User: The target is a YCII-related domain protein from Pacificibacter: MSIIPADQNLFYVDIEYKVALDQVAPYLEAHLAFVDEGYARGFFLASGPKVPRSGGSILATAPERGLLEEFLARDPFVTHGLITLILTEFTPRRTVAGL

The starting minibinder is: SPERRLEEAIRRFQEILSRLQRQVDMLEFDIELTAQNAPNSPEARRLLERLRRELKPLARRVLAELRREMAKVPEAAGEARHFAANLERIIGS

The predicted pose of the binder on its target:
């Protein structure tokens, strides 16, 4: 079965820390629980720290941009002003088999 | 039903995978945070050395548990392949 539902776009979530990591640390567990919810809902396909670790990256999919935006707004890193988040949407016209 | 039992097994696997990922994520975050403080603090330098020494043993324990869980639910094991590879890199570094 396809990992990316038919008629859904992909999204790249580009995250940069706005603050020092010691200000991020208190929210890390809550953020990781939020990330788990993103996978459980079928929004998140891959995620992890950037190299170098200036922030994070998430590859996502959703039926429409607004649903993903509403979900991302609940991230504790967003609600506490810890990150800059840029969302880029693209059409997956070509993929490897199985996506 | 067999389908419901499989779905339950996959959910349990995904919860276990998330827990294992969080353990590694938390330690790696602590290492990075401590590393940023190490130039200015002998205490941070000592802590950094301890945390770095803990990473390989943690990765070994997590990988061992992960492989056991993957064997129980082969249908979901593919979800963990990148994490398993990352753990192997840590262990071999």

Where do they meet?

Advisor: The binder's first helix lies against a mostly helical stretch of the target, where L21, V24, A25, L28 and L32 form a hydrophobic patch bordered by D22, D36 and R53. Structures and outcomes alike come from computed predictions, not measurements.

User: Round one is L33A. Binder L33 touches target L21 and D22. Quick sanity check: gain, loss, or wash?

Advisor: A predicted gain, making this the parent sequence, on which further mutations build. A33 still touches target L21, and binder Q36 gains a hydrogen bond to that residue's backbone. The smaller side chain may let the helix settle closer.

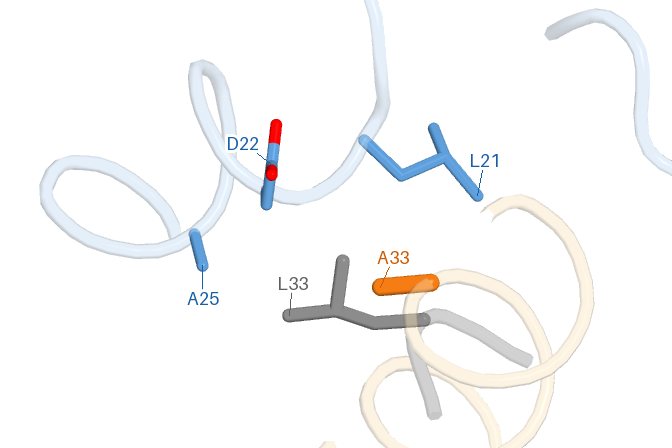
L33A beside target L21, D22 and A25, with the old side chain gray, the new one orange and target residues blue. The close-ups each come from a single predicted structure, whose polar contacts are dashed; the text goes by what most predictions agree on, which may be fewer bonds.

User: Binder R22 touches target L32 and forms a salt bridge with target D36, while binder E32 meets target L21 and R53. Does R22E with E32W strengthen, weaken or preserve binding?

Advisor: Weakens it greatly, by this estimate, and no reliable pose emerges. Glutamate may repel target D36, though the bulky tryptophan could also contribute.

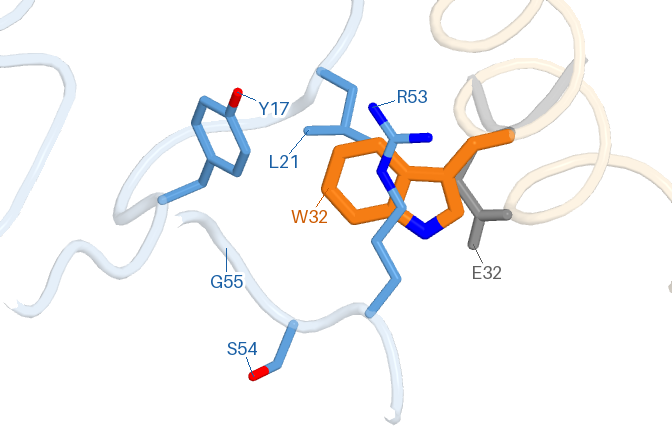
E32W near target Y17, L21 and R53.

User: Binder F29 rests against target L21, V24, A25 and L28. What would you expect from F29Q?

Advisor: Expect much weaker binding, with no dependable placement. Polar glutamine is probably a poor substitute for an aromatic ring on this hydrophobic patch.

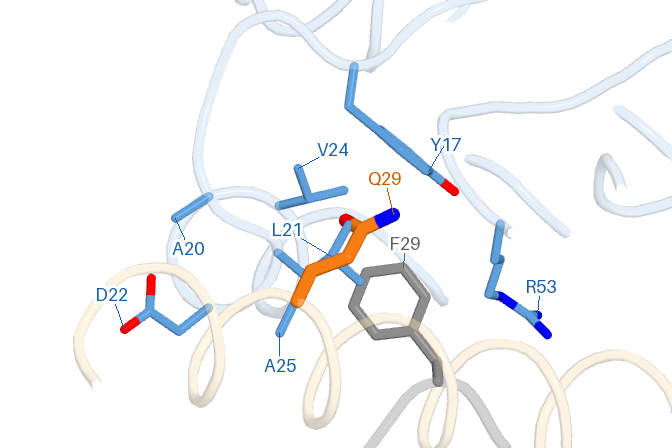
F29Q overlaid on the parent's pose, near target L21, V24 and A25.

User: E28R with F29Y changes that same ring, plus binder E28, which grazes target R53. Gain, loss, or wash?

Advisor: A large predicted loss, leaving the pose uncertain. Burying tyrosine's hydroxyl may be costly, and arginine may repel target R53.

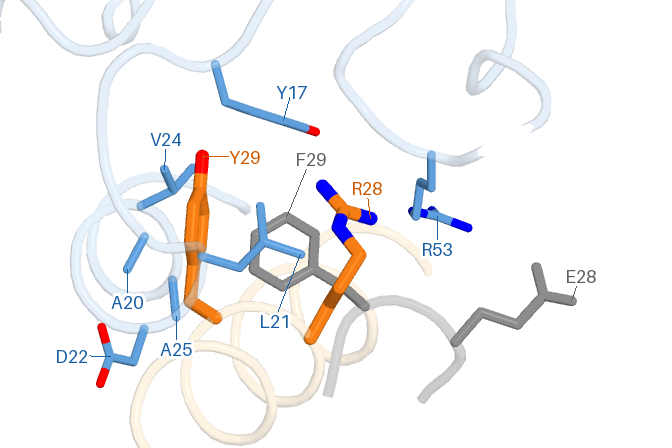
F29Y and E28R overlaid on the parent's pose, near target L21, V24 and R53.

User: Binder M26 lies against target L28 and E29. What is your best estimate for M26A?

Advisor: Binding weakens sharply, by this estimate, without a convincing docked arrangement. Alanine is probably too short to fill the space methionine occupies.

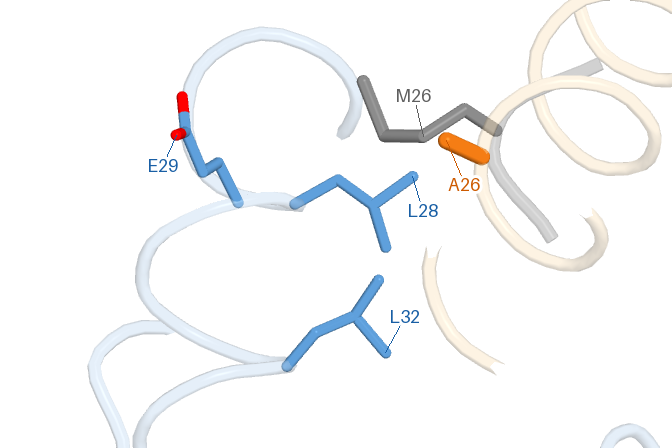
M26A beside target L28, E29 and L32.

User: What would you expect from E32F with N86H? Binder E32 touches target L21 and R53, while binder N86, in the third helix, has no stable target contact.

Advisor: Expect stronger binding, probably, and this becomes the parent sequence. F32 touches the same residues and H86 makes no lasting contact, while binder Q36 loses its hydrogen bond. The ring may cover target L21 better, but neither mutation is tried alone.

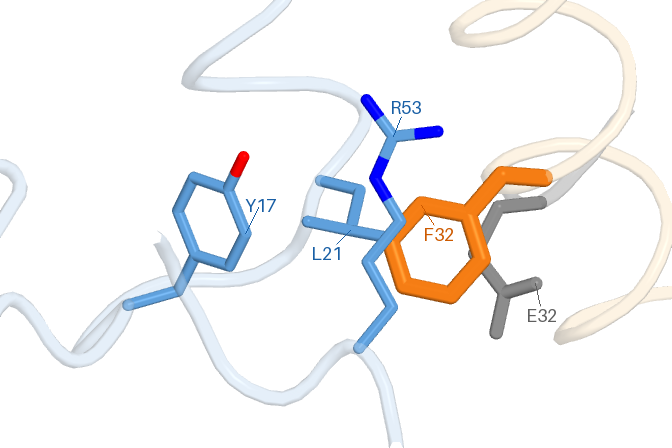
E32F beside target Y17, L21 and R53.

User: Quick check on D25P with N37G, where binder D25 touches target L32 and binder N37 brushes target D22: gain, loss, or wash?

Advisor: A large computed loss, with no trustworthy pose. Proline and glycine both tend to destabilize helices, so either could disturb the binding helix.

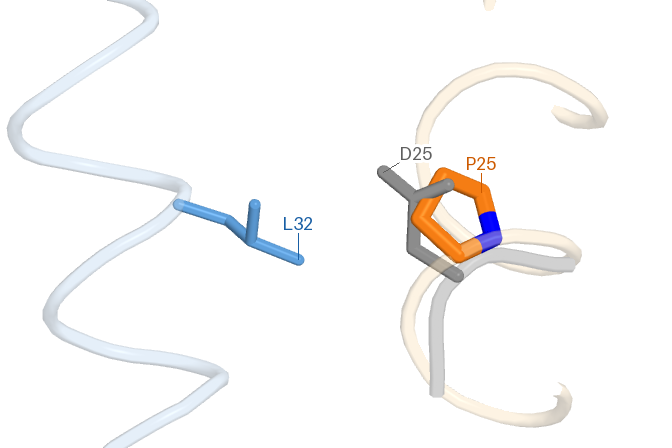
D25P beside target L32.

User: Binder M26 now touches target L28, E29 and L32, and binder F29 covers the hydrophobic patch. Does M26I with F29L strengthen, weaken or preserve binding?

Advisor: Weakens it severely, by this estimate, and the placement is unresolved. Both replacements are hydrophobic, which suggests that shape also matters at one or both positions.

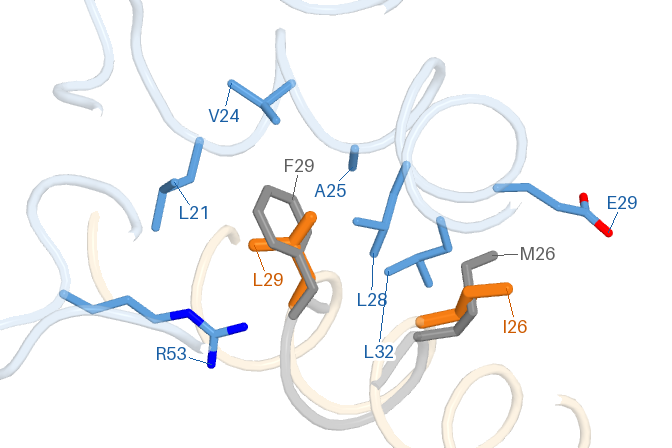
F29L and M26I near target L21, V24, L28 and L32.

User: Binder S18 hydrogen-bonds to target D36, and binder F32 contacts target L21 and R53. What would you expect from S18A with F32E?

Advisor: Expect far weaker binding. A18 only skims target D36, and E32 leaves target L21 but forms a salt bridge with target R53. Binder Q36 and N37 gain hydrogen bonds to the target's L21 backbone and D22, respectively. Losing the hydroxyl, the ring or both apparently outweighs those additions.

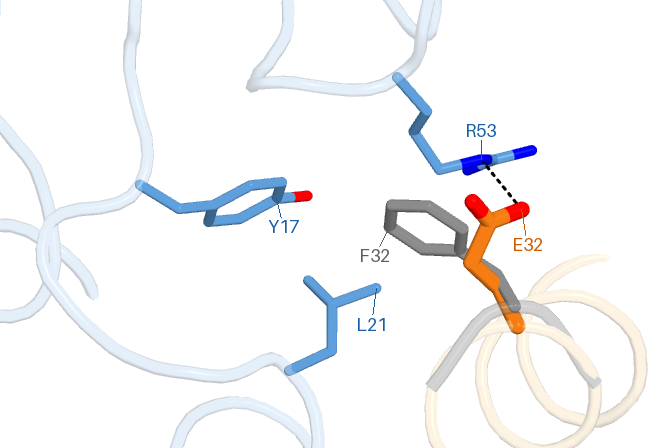
F32E near target Y17, L21 and R53.

User: R22N with F29Y changes the arginine paired with target D36 and the ring on the hydrophobic patch. Gain, loss, or wash?

Advisor: A heavy predicted loss, with no reliable pose. Asparagine cannot keep the salt bridge, and tyrosine's hydroxyl may again fit poorly.

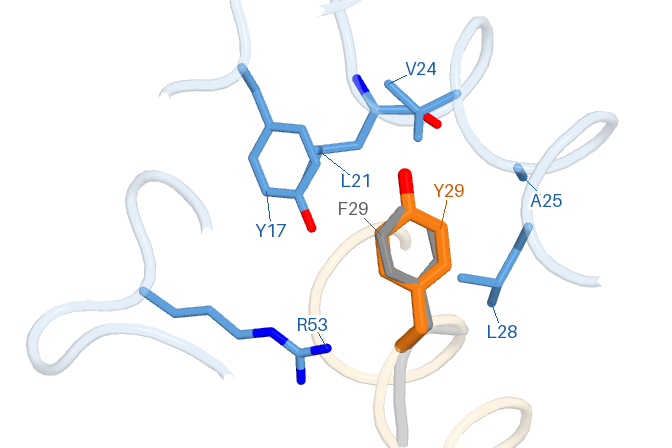
F29Y overlaid on the parent's pose, near target L21, V24, A25 and L28.

User: Binder D25 touches target L32, while binder D30 has no consistent partner on the target. Your best estimate for D25E with D30N?

Advisor: Binding is roughly preserved, by this estimate, so the parent sequence stays. E25 still touches target L32 and N30 remains unengaged, which may explain the tolerance.

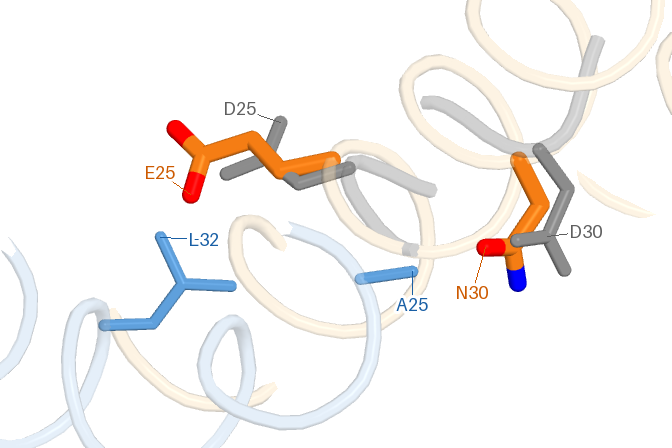
D25E and D30N with target A25 and L32.

User: What would you expect from R22E with M26R? Binder R22 meets target L32 and D36, and binder M26 meets target L28, E29 and L32.

Advisor: Expect much weaker binding, with no clear docking. Likely causes are an acid facing target D36 and a charge among the target's leucines.

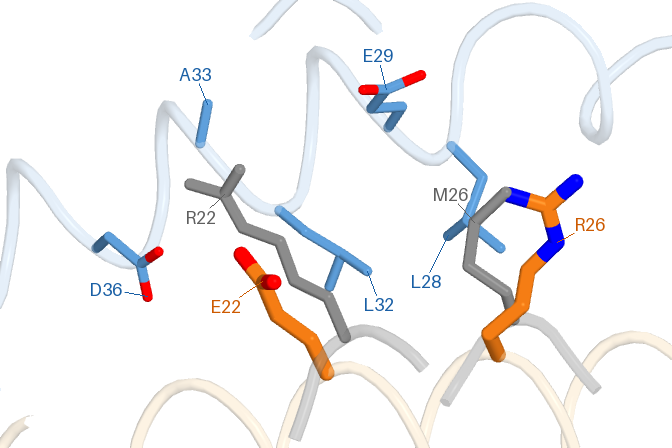
R22E and M26R near target L28, E29, L32 and D36.

User: And R22E alone, replacing that salt bridge partner of target D36: gain, loss, or wash?

Advisor: A large modelled loss, again without a credible pose. This mutation is damaging by itself, probably because attraction to target D36 becomes repulsion.

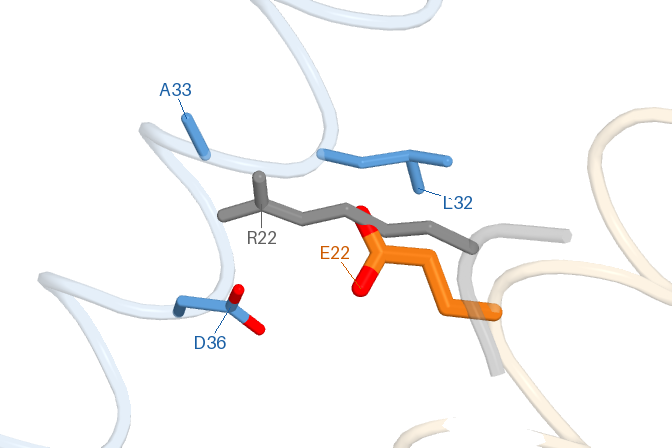
R22E beside target L32, A33 and D36.

User: Binder D25 touches target L32, and binder F32 touches target L21 and R53. Does D25E with F32D strengthen, weaken or preserve binding?

Advisor: Strengthens, by this estimate, giving a new parent sequence. E25 keeps its contact, while D32 leaves target L21 and forms a salt bridge with target R53. Binder F29 now also reaches that arginine, and binder Q36 and N37 hydrogen-bond to the target's L21 backbone and D22. Since D25E changes little alongside D30N, the aspartate seems the likelier contributor, though no variant isolates it.

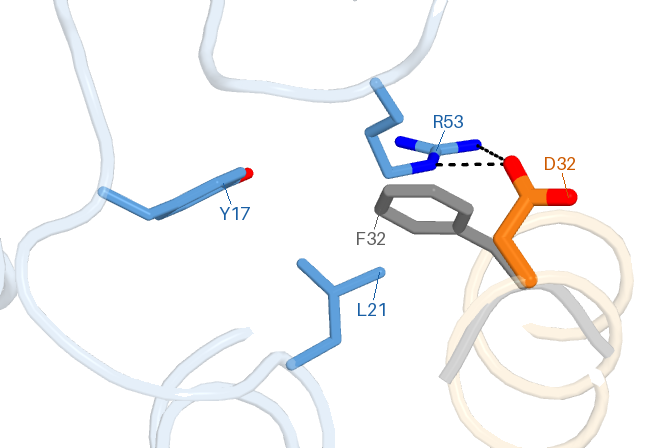
F32D beside target Y17, L21 and R53.

User: Binder A33 touches target L21. What would you expect from A33L?

Advisor: Expect weaker binding, likely. Leucine reaches target D22 as well, but binder Q36 and N37 lose their hydrogen bonds. As round one suggests, bulk here may hold this end of the helix away.

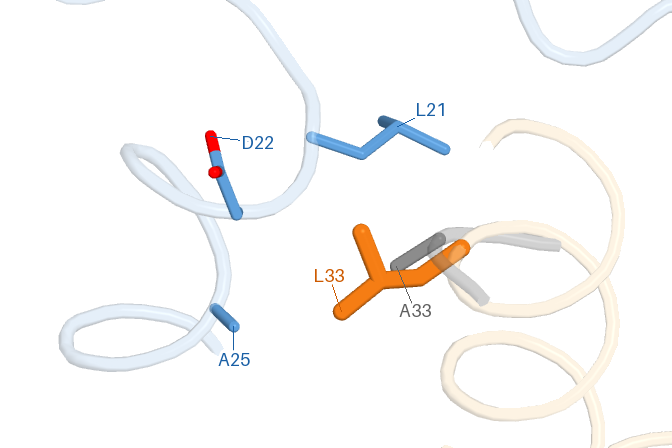
A33L beside target L21, D22 and A25.

User: Binder S18 hydrogen-bonds to target D36, and binder F29 contacts target L21, V24, A25, L28 and R53. S18A with F29L: gain, loss, or wash?

Advisor: A large predicted loss. A18 hardly reaches target D36, and L29 loses target L21 and V24 while keeping the rest. Both the missing hydrogen bond and the reduced packing could matter.

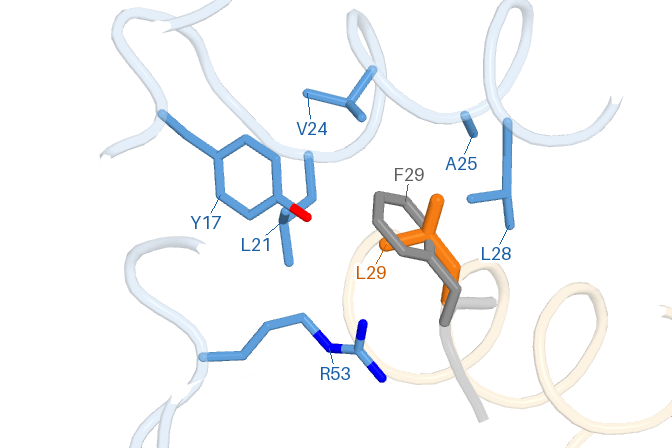
F29L near target L21, V24, A25, L28 and R53.

User: S18A with D32E changes that same serine and the aspartate paired with target R53. Your best estimate?

Advisor: Binding weakens greatly, by this estimate. A18 loses the hydrogen bond, and E32 touches target L21 and R53 without a salt bridge. Every variant containing S18A fares far worse, which points toward the serine, but each carries another mutation.

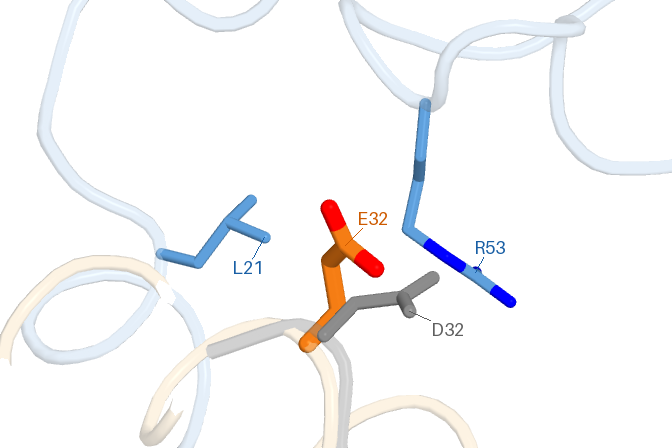
D32E beside target L21 and R53.

User: Which design ranks best overall?

Advisor: The one from round fourteen, with predicted binding far better than the start. It carries D25E, E32D, L33A and N86H relative to the starting sequence: SPERRLEEAIRRFQEILSRLQRQVEMLEFDIDATAQNAPNSPEARRLLERLRRELKPLARRVLAELRREMAKVPEAAGEARHFAAHLERIIGS

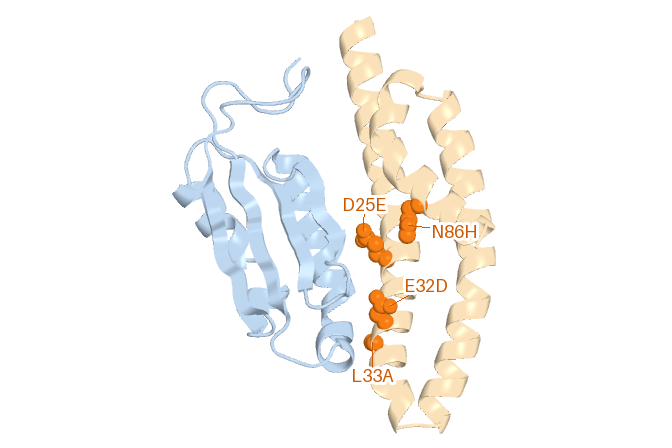
The final complex, with the target pale blue, the binder pale orange and side chains that differ from the start as orange spheres.

User: What does this target want from a binder?

Advisor: The predictions favor a helix with a hydrophobic center and polar contacts at both ends. In the center, binder F29 and M26 cover the patch around target L28, while either aspartate or glutamate at binder position 25 can rest against target L32. At one end, binder R22 and, less certainly, S18 engage target D36. At the other, binder D32 pairs with target R53, and a small residue at binder position 33 seems to leave room for Q36 and N37 to form their hydrogen bonds.

On the binder, the predictions disfavor an acid at 22, alanine at 26, glutamine at 29 and leucine at 33. Paired mutations also caution against tyrosine or leucine at 29, isoleucine or arginine at 26, removing the hydroxyl at 18, and putting proline or glycine in the binding helix.